Q: The target is a BTB domain-containing protein from Glomeromycetes.

Target sequence: MTTTTTQFATLDKFVPELQNIDFQGHVQLSEPSDDVPINYMIEKLHKLGPVYLNNKSTADTELHIDGCNNNPFFIHKIYLILQSNFFQEAFKDLTDGDVVTIYLPFPQHFESILEYLYDGNDDKFYETLTVDNYKQIWENVKYLGLGVKANSICETFHEEQ

Starting minibinder: EKYFRENLPRFAAILRALRSNPRGRFYFEVLSFLLRRAEAGDEEAAREAEELFDDIIDYFFIR

Predicted complex (target, then binder):
Amino acid sequence: MTTTTTQFATLDKFVPELQNIDFQGHVQLSEPSDDVPINYMIEKLHKLGPVYLNNKSTADTELHIDGCNNNPFFIHKIYLILQSNFFQEAFKDLTDGDVVTIYLPFPQHFESILEYLYDGNDDKFYETLTVDNYKQIWENVKYLGLGVKANSICETFHEEQ
Amino acid sequence: EKYFRENLPRFAAILRALRSNPRGRFYFEVLSFLLRRAEAGDEEAAREAEELFDDIIDYFFIR
């Protein structure tokens, strides 16, 4: 039976042949600096994110949060590993079909964070914060190692209390 | 598109060479995601994949 893995395998076969001929010999890929735009990658993912958020048919991973009695989240590892130090370590291999369980300081406060990872919408994420939940969401943000932007949104809400 | 098809072997070689670099690996994986979505009929993913190929060329081959 042929699957998404077959499509990845096709791409993998393609590269070795090219590496042994002109393109490998003519492509000098220096790592000139940190100016390679990771942010461009994230922006492209965010443009598509709303369509793929929790989309079981396209997801590569079934993510369970221990201590939460809700249904699992259907995720795409690439959306998480680019934006979270925790998930970058947890998902070292991008493998289709995985079932993964993780632990969070506050398991019931993950959904708004996942939505933010998919759409990058600062205002929408800010609007999920309440006086009752923001400290818990902020602890999850810190635990997941999200970047400065997510932390600053939580800090801004805190300062306005 | 004709430009994308004619240059696909070159783009694939560039992305595969990037695969051994941690940052290049993520570019490859994002492009692979976009191409799979485009093959399934997501036209916006196709446009983003084409733009990403062009951006990678601009970033790695422009001094």

A: All structures and binding effects here are predictions, and experiments might show otherwise.

Q: The first trial changes the binder's Glu39 to Pro and Tyr59 to Lys. Glu39 grazes the target's Gln7, and Tyr59 rests on its Pro37. What happens?

A: The predicted loss is large, and the binder finds no reliable placement. Proline may disrupt helix 3, since it lacks a backbone amide hydrogen, but the two effects cannot be separated.

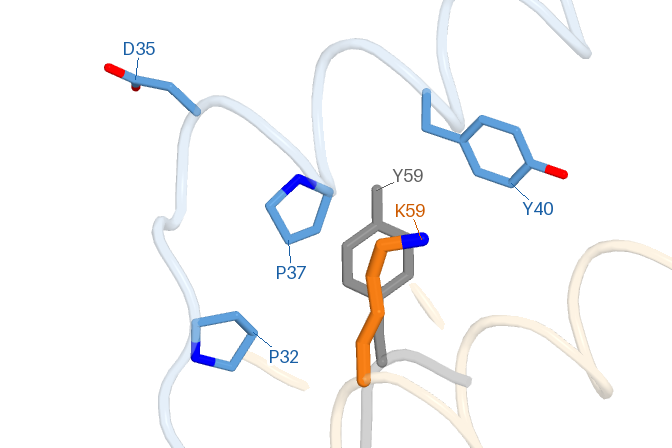
Tyr59 to Lys near the target's Pro37 and Tyr40, with the old side chain gray, the new one orange and target residues blue. The close-ups each come from a single predicted structure, whose polar contacts are dashed; the description keeps to bonds found in a majority of the models.

Q: What about Ala17 to Leu with Glu44 to Asp? The old residues touch the target's Leu29 and Leu48, respectively.

A: Predicted binding hardly changes. In a shifted pose, Leu17 still meets Leu29, while the shorter Asp44 only brushes Leu48.

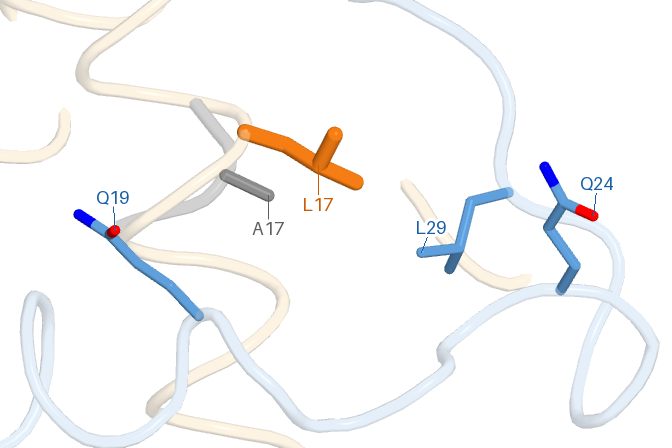
Ala17 to Leu, with the target's Gln19, Gln24 and Leu29.

Q: Next come Arg19 to Lys and Arg36 to Lys. Arg19 has no lasting target contact, and Arg36 lies against the target's Phe8.

A: The pair comes out level in the prediction. The binder shifts, and Lys36 trades Phe8 for a salt bridge with the target's Asp96, perhaps an even exchange.

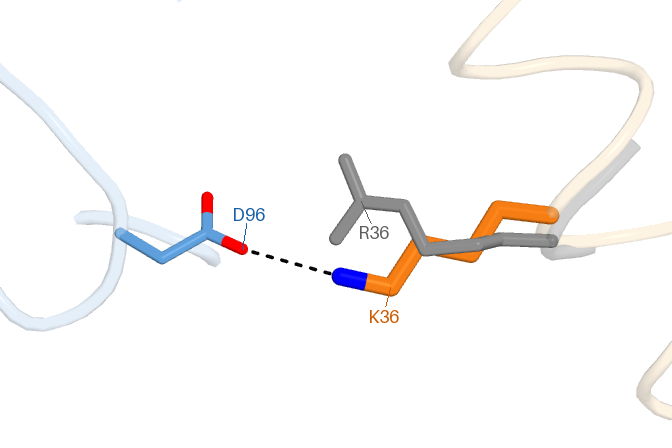
Arg36 to Lys beside the target's Asp96, with the old binder laid onto the new pose.

Q: Suppose Arg36 goes to Leu instead, and Phe60, which touches the target's Leu29, goes to Tyr.

A: There is no clear predicted change. Leu36 makes no stable contact, but in the adjusted pose Tyr60 forms a backbone hydrogen bond with the target's Ser30. Position 36 seems to matter little.

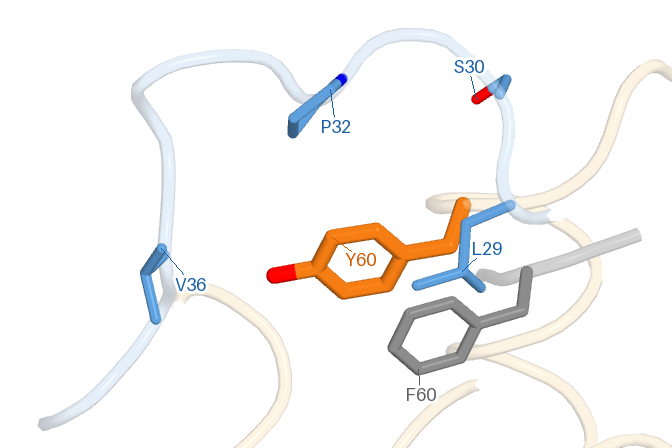
Phe60 to Tyr, with the target's Leu29, Ser30, Pro32 and Val36.

Q: And Arg16 to Tyr with Phe26 to Met? Arg16 skims the target's Gln19, while Phe26 sits against its Ile81, Leu82 and Gln88.

A: The prediction is about the same. The pose moves, Tyr16 finds no partner, and Met26 settles against the target's Ile38, Met41 and Leu82. This hydrophobic patch apparently accepts a flexible chain as well as a ring.

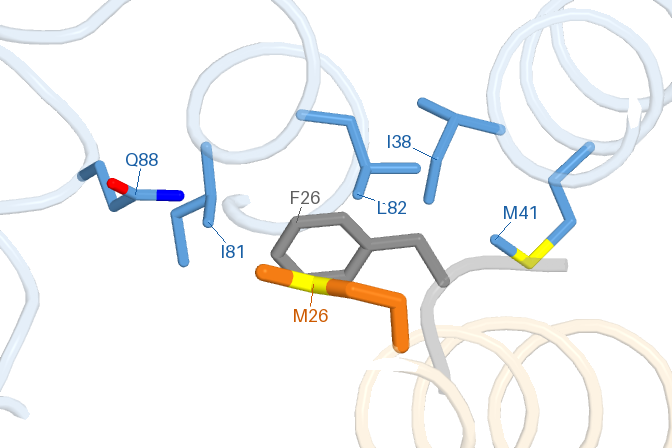
Phe26 to Met among the target's Ile38, Met41, Ile81, Leu82 and Gln88.

Q: Another trial combines Gly24 to Phe with Phe60 to Tyr. Gly24, in the loop before helix 3, has no regular target contact; Phe60 meets the target's Leu29.

A: This is predicted to improve binding, and the variant becomes the parent, the design that further mutations build on. With the binder repositioned, Phe24 covers Leu29 and Tyr60 hydrogen-bonds to the target's Ser30 through its backbone. Tyr60 brought no gain in its earlier pairing, so the added ring at 24 is the likelier cause, though it is not tested alone.

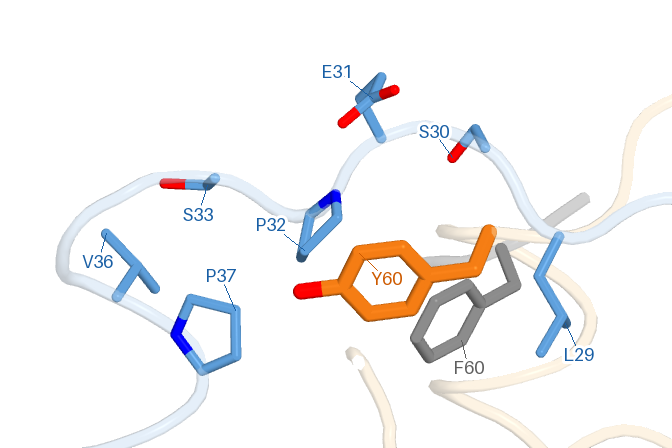
Phe60 to Tyr beside the target's loop residues Leu29, Ser30, Glu31 and Pro32.

Q: What of Tyr3 to Glu and Tyr59 to Asn? Tyr3 makes no lasting contact, and Tyr59 now only grazes the target's Pro37.

A: The result is a predicted gain, and both mutations join the parent. Neither new residue does much directly. The pose shifts, however, bringing binder Leu18, Asn21 and Phe26 to the target's Leu29, Glu31 and Met41, respectively, while contacts with its Leu45 and Tyr40 lapse. The benefit may lie in that reseating.

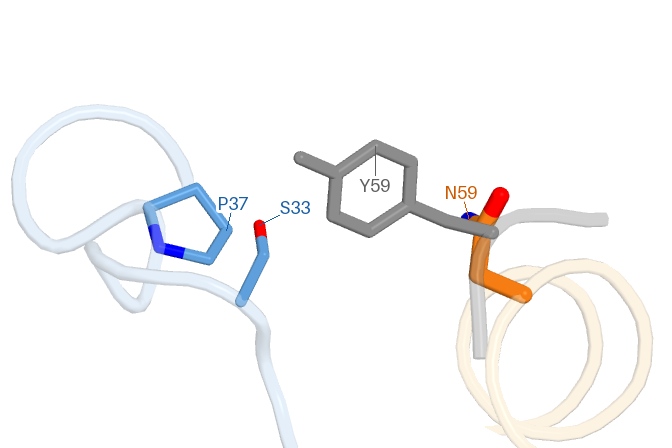
Tyr59 to Asn near the target's Ser33 and Pro37.

Q: In helix 4, Ala45 goes to Met and Ala46 to Arg. Ala45 lightly touches the target's Leu48, and Ala46 has no steady partner.

A: The variant comes out far behind in the prediction. Met45 reaches the target's Leu48 and Tyr52, while Arg46 finds nothing. The binder moves, losing packing between its Glu48 and target Lys44, and between its Tyr60 and target Leu29. Larger side chains here may crowd the interface or the binder's own helices.

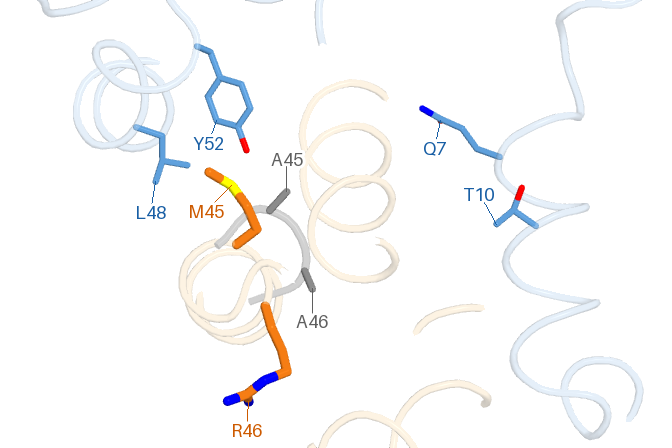
Ala45 to Met and Ala46 to Arg, with the target's Gln7, Thr10, Leu48 and Tyr52.

Q: What if Ala45 goes to Gln, and Glu48 to Lys? Glu48 forms salt bridges with the target's Lys44 and Lys47.

A: This is predicted to impair binding severely, leaving no dependable pose. A positive charge facing two lysines probably replaces attraction with repulsion, although enlarging Ala45 could also contribute.

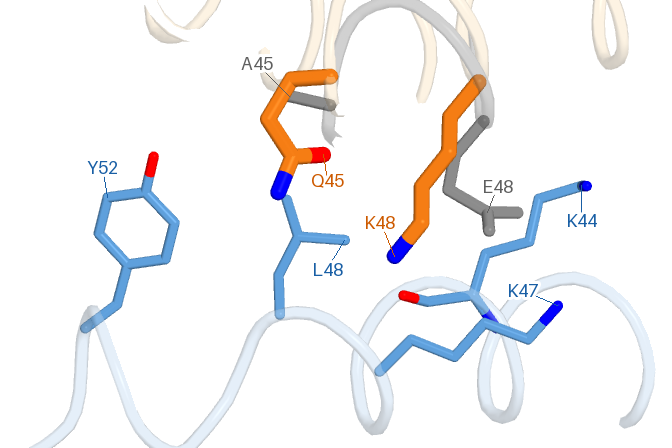
Glu48 to Lys and Ala45 to Gln, laid onto the parent's pose near the target's Lys44, Lys47, Leu48 and Tyr52.

Q: Consider Gly41 to Gln, in a loop, and Phe53 to Leu, in helix 4. Neither old residue consistently touches the target.

A: Predicted binding holds steady. Gln41 brushes the target's Gln7 and Leu53 meets its Phe14, but binder Leu52 leaves target Tyr40. These small changes may cancel.

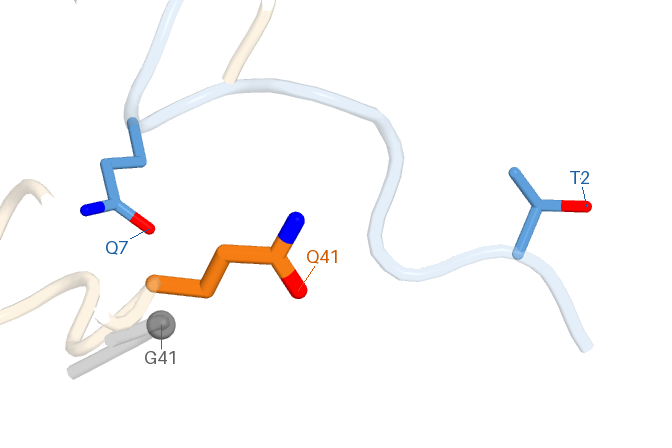
Gly41 to Gln near the target's Thr2 and Gln7.

Q: How about Ala13 to Ser and Phe33 to Met? Ala13 skims the target's Val27. Phe33, on helix 3, nestles among its Leu45, Tyr52, His76, Ile78 and Tyr79.

A: A large predicted loss follows. In a shifted pose, Ser13 touches Val27, and Met33 keeps those neighbors except Leu45. The pocket may need a broad, rigid ring, though serine, which favors helices less than alanine does, could share the blame.

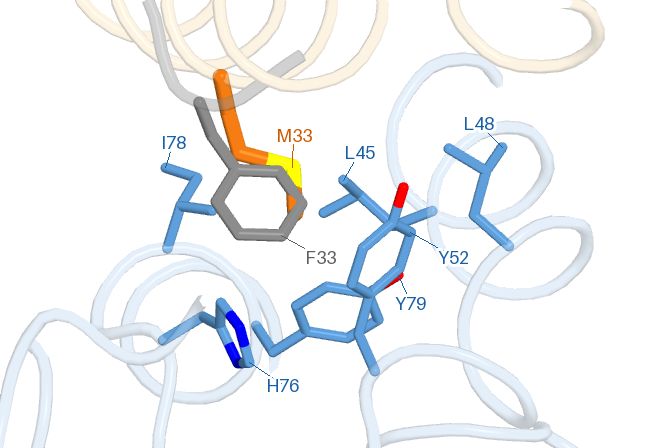
Phe33 to Met among the target's Leu45, Tyr52, His76, Ile78 and Tyr79.

Q: Now Phe26 to Tyr accompanies Arg36 to Lys. In this parent, Phe26 contacts the target's Ile38, Met41, Ile81 and Leu82, and Arg36 pairs with its Asp96.

A: Neither a gain nor a loss is predicted. Lys36 preserves the salt bridge, and as the pose adjusts, Tyr26 exchanges Met41 for the target's Gln88. Position 26 again looks tolerant of large, mostly nonpolar residues.

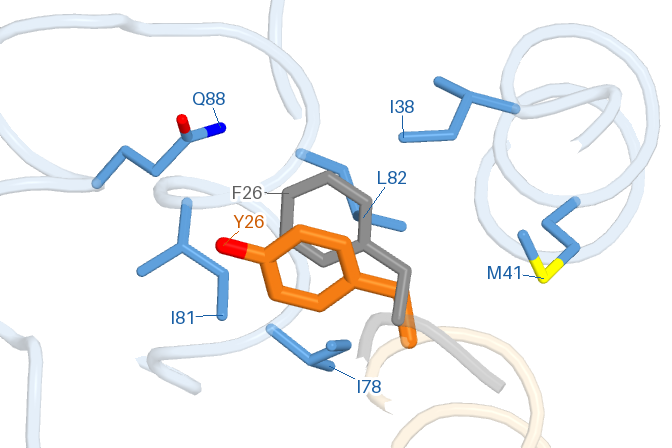
Phe26 to Tyr, with the target's Ile38, Met41, Ile81, Leu82 and Gln88.

Q: What about two charge reversals, Arg10 to Glu in helix 2 and Glu50 to Arg in helix 4? Neither old residue has a stable target contact.

A: They come out ahead in the prediction and are carried forward. Glu10 lies against the target's Leu18 and Phe23. Arg50 runs along its Lys13 and Phe14, hydrogen-bonds to the Lys13 backbone and forms a salt bridge with its Glu17. Binder Phe53 also reaches target Leu18. Arginine's reach and charge plausibly suit this surface, but either mutation could be responsible.

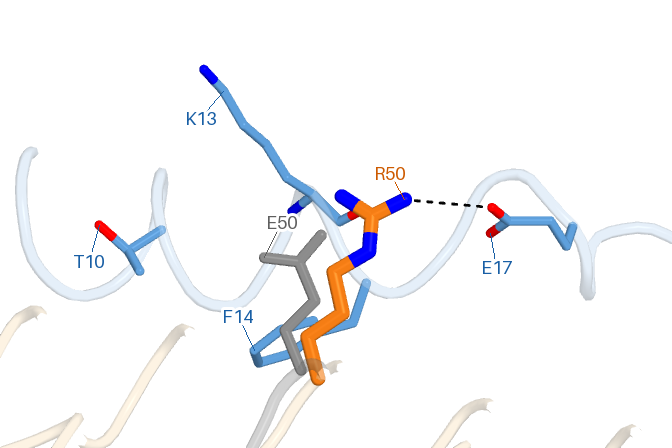
Glu50 to Arg, with the target's Thr10, Lys13, Phe14 and Glu17.

Q: Then Phe24 goes to Leu and Arg36 to Lys. Phe24 spans the target's Leu29 and Pro32, while Arg36 currently has no firm contact.

A: Binding is predicted to suffer. Lys36 reaches the target's Gln7 and Asp96, but Leu24 keeps only Leu29. The pose shifts, and binder Asn21 and Arg23 lose hydrogen bonds to target Glu31 and Pro32. Since Lys36 appeared in two neutral trials, the missing ring is the stronger suspect.

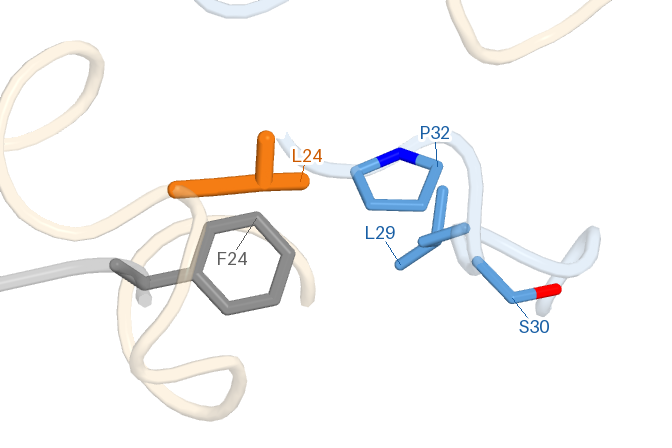
Phe24 to Leu beside the target's Leu29, Ser30 and Pro32.

Q: And Leu8 to Val with Glu48 to Asp? Leu8 has no lasting target contact, whereas Glu48 still bridges the target's Lys44 and Lys47.

A: This pair falls behind in the prediction. Asp48 holds Lys44 alone, and binder contacts with the target's Lys92 and Leu29 also drop away. Aspartate is probably too short to serve both lysines, although Val8 might act through the binder's fold.

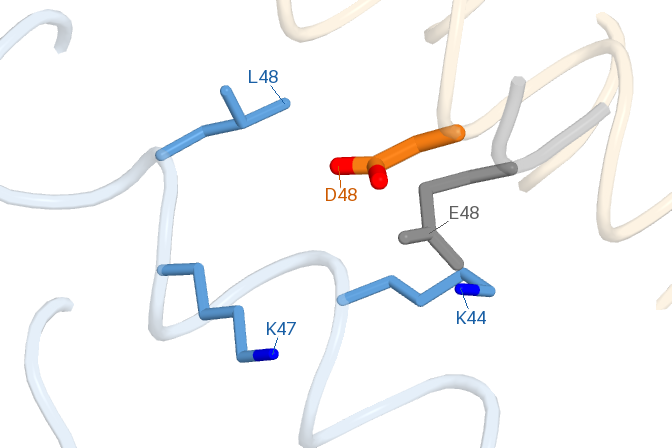
Glu48 to Asp, with the target's Lys44, Lys47 and Leu48.

Q: What happens with Glu43 to Arg and Tyr60 to His? Glu43 grazes the target's Thr6. Tyr60 rests on its Leu29 and Pro32 and hydrogen-bonds to its Ser30.

A: The outcome is a predicted loss. Arg43 has no steady partner, and His60 keeps Pro32 and a backbone bond to Ser30 but gives up Leu29. The binder shifts, shedding hydrogen bonds from its Asn21, Arg23 and Arg25. A smaller, more polar ring may cover this loop less well, though Arg43 cannot be ruled out.

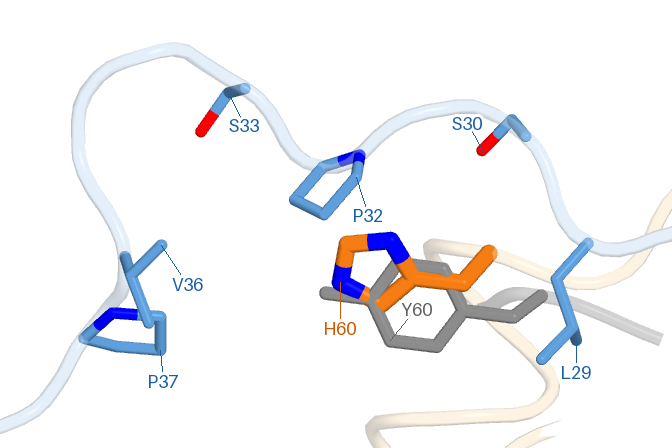
Tyr60 to His near the target's Leu29, Ser30, Pro32 and Val36.

Q: Which design is best overall?

A: The one carrying Tyr3 to Glu, Arg10 to Glu, Gly24 to Phe, Glu50 to Arg, Tyr59 to Asn and Phe60 to Tyr. It comes out far ahead of the start in the prediction, with a confidently modelled interface.

Final minibinder: EKEFRENLPEFAAILRALRSNPRFRFYFEVLSFLLRRAEAGDEEAAREARELFDDIIDNYFIR

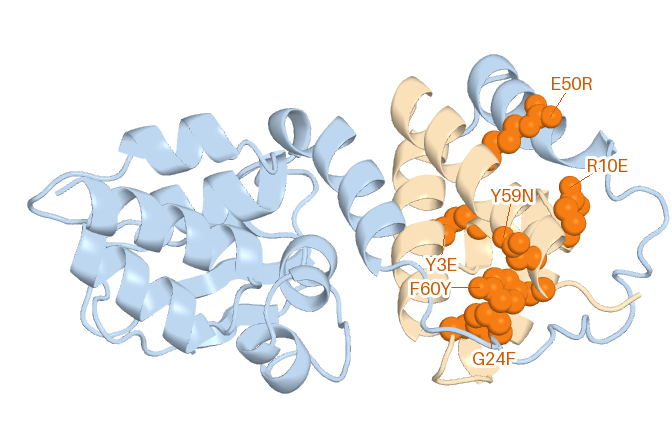
The final complex, with the target pale blue, the binder pale orange and the mutated side chains as orange spheres.

Q: So what does this target want from a binder?

A: With the caution that every mutation came in a pair, the predictions favor a hydrophobic face on helix 3. Binder Phe33 fills the pocket around target Leu45, His76, Ile78 and Tyr79, supported by binder Tyr27 and Val30, while position 26 accepts Phe, Tyr or Met. Large aromatic rings at binder positions 24 and 60 suit the target's Leu29 and Pro32.

They also favor long charged side chains: Glu48 facing the target's Lys44 and Lys47, and Arg50 facing its Glu17, introduced alongside Glu10. Position 36 is forgiving. The changes they suggest avoiding are proline in helix 3, bulk at 45 and 46, a shorter or positive residue at 48, and giving up the six-membered rings at 24, 33 and 60.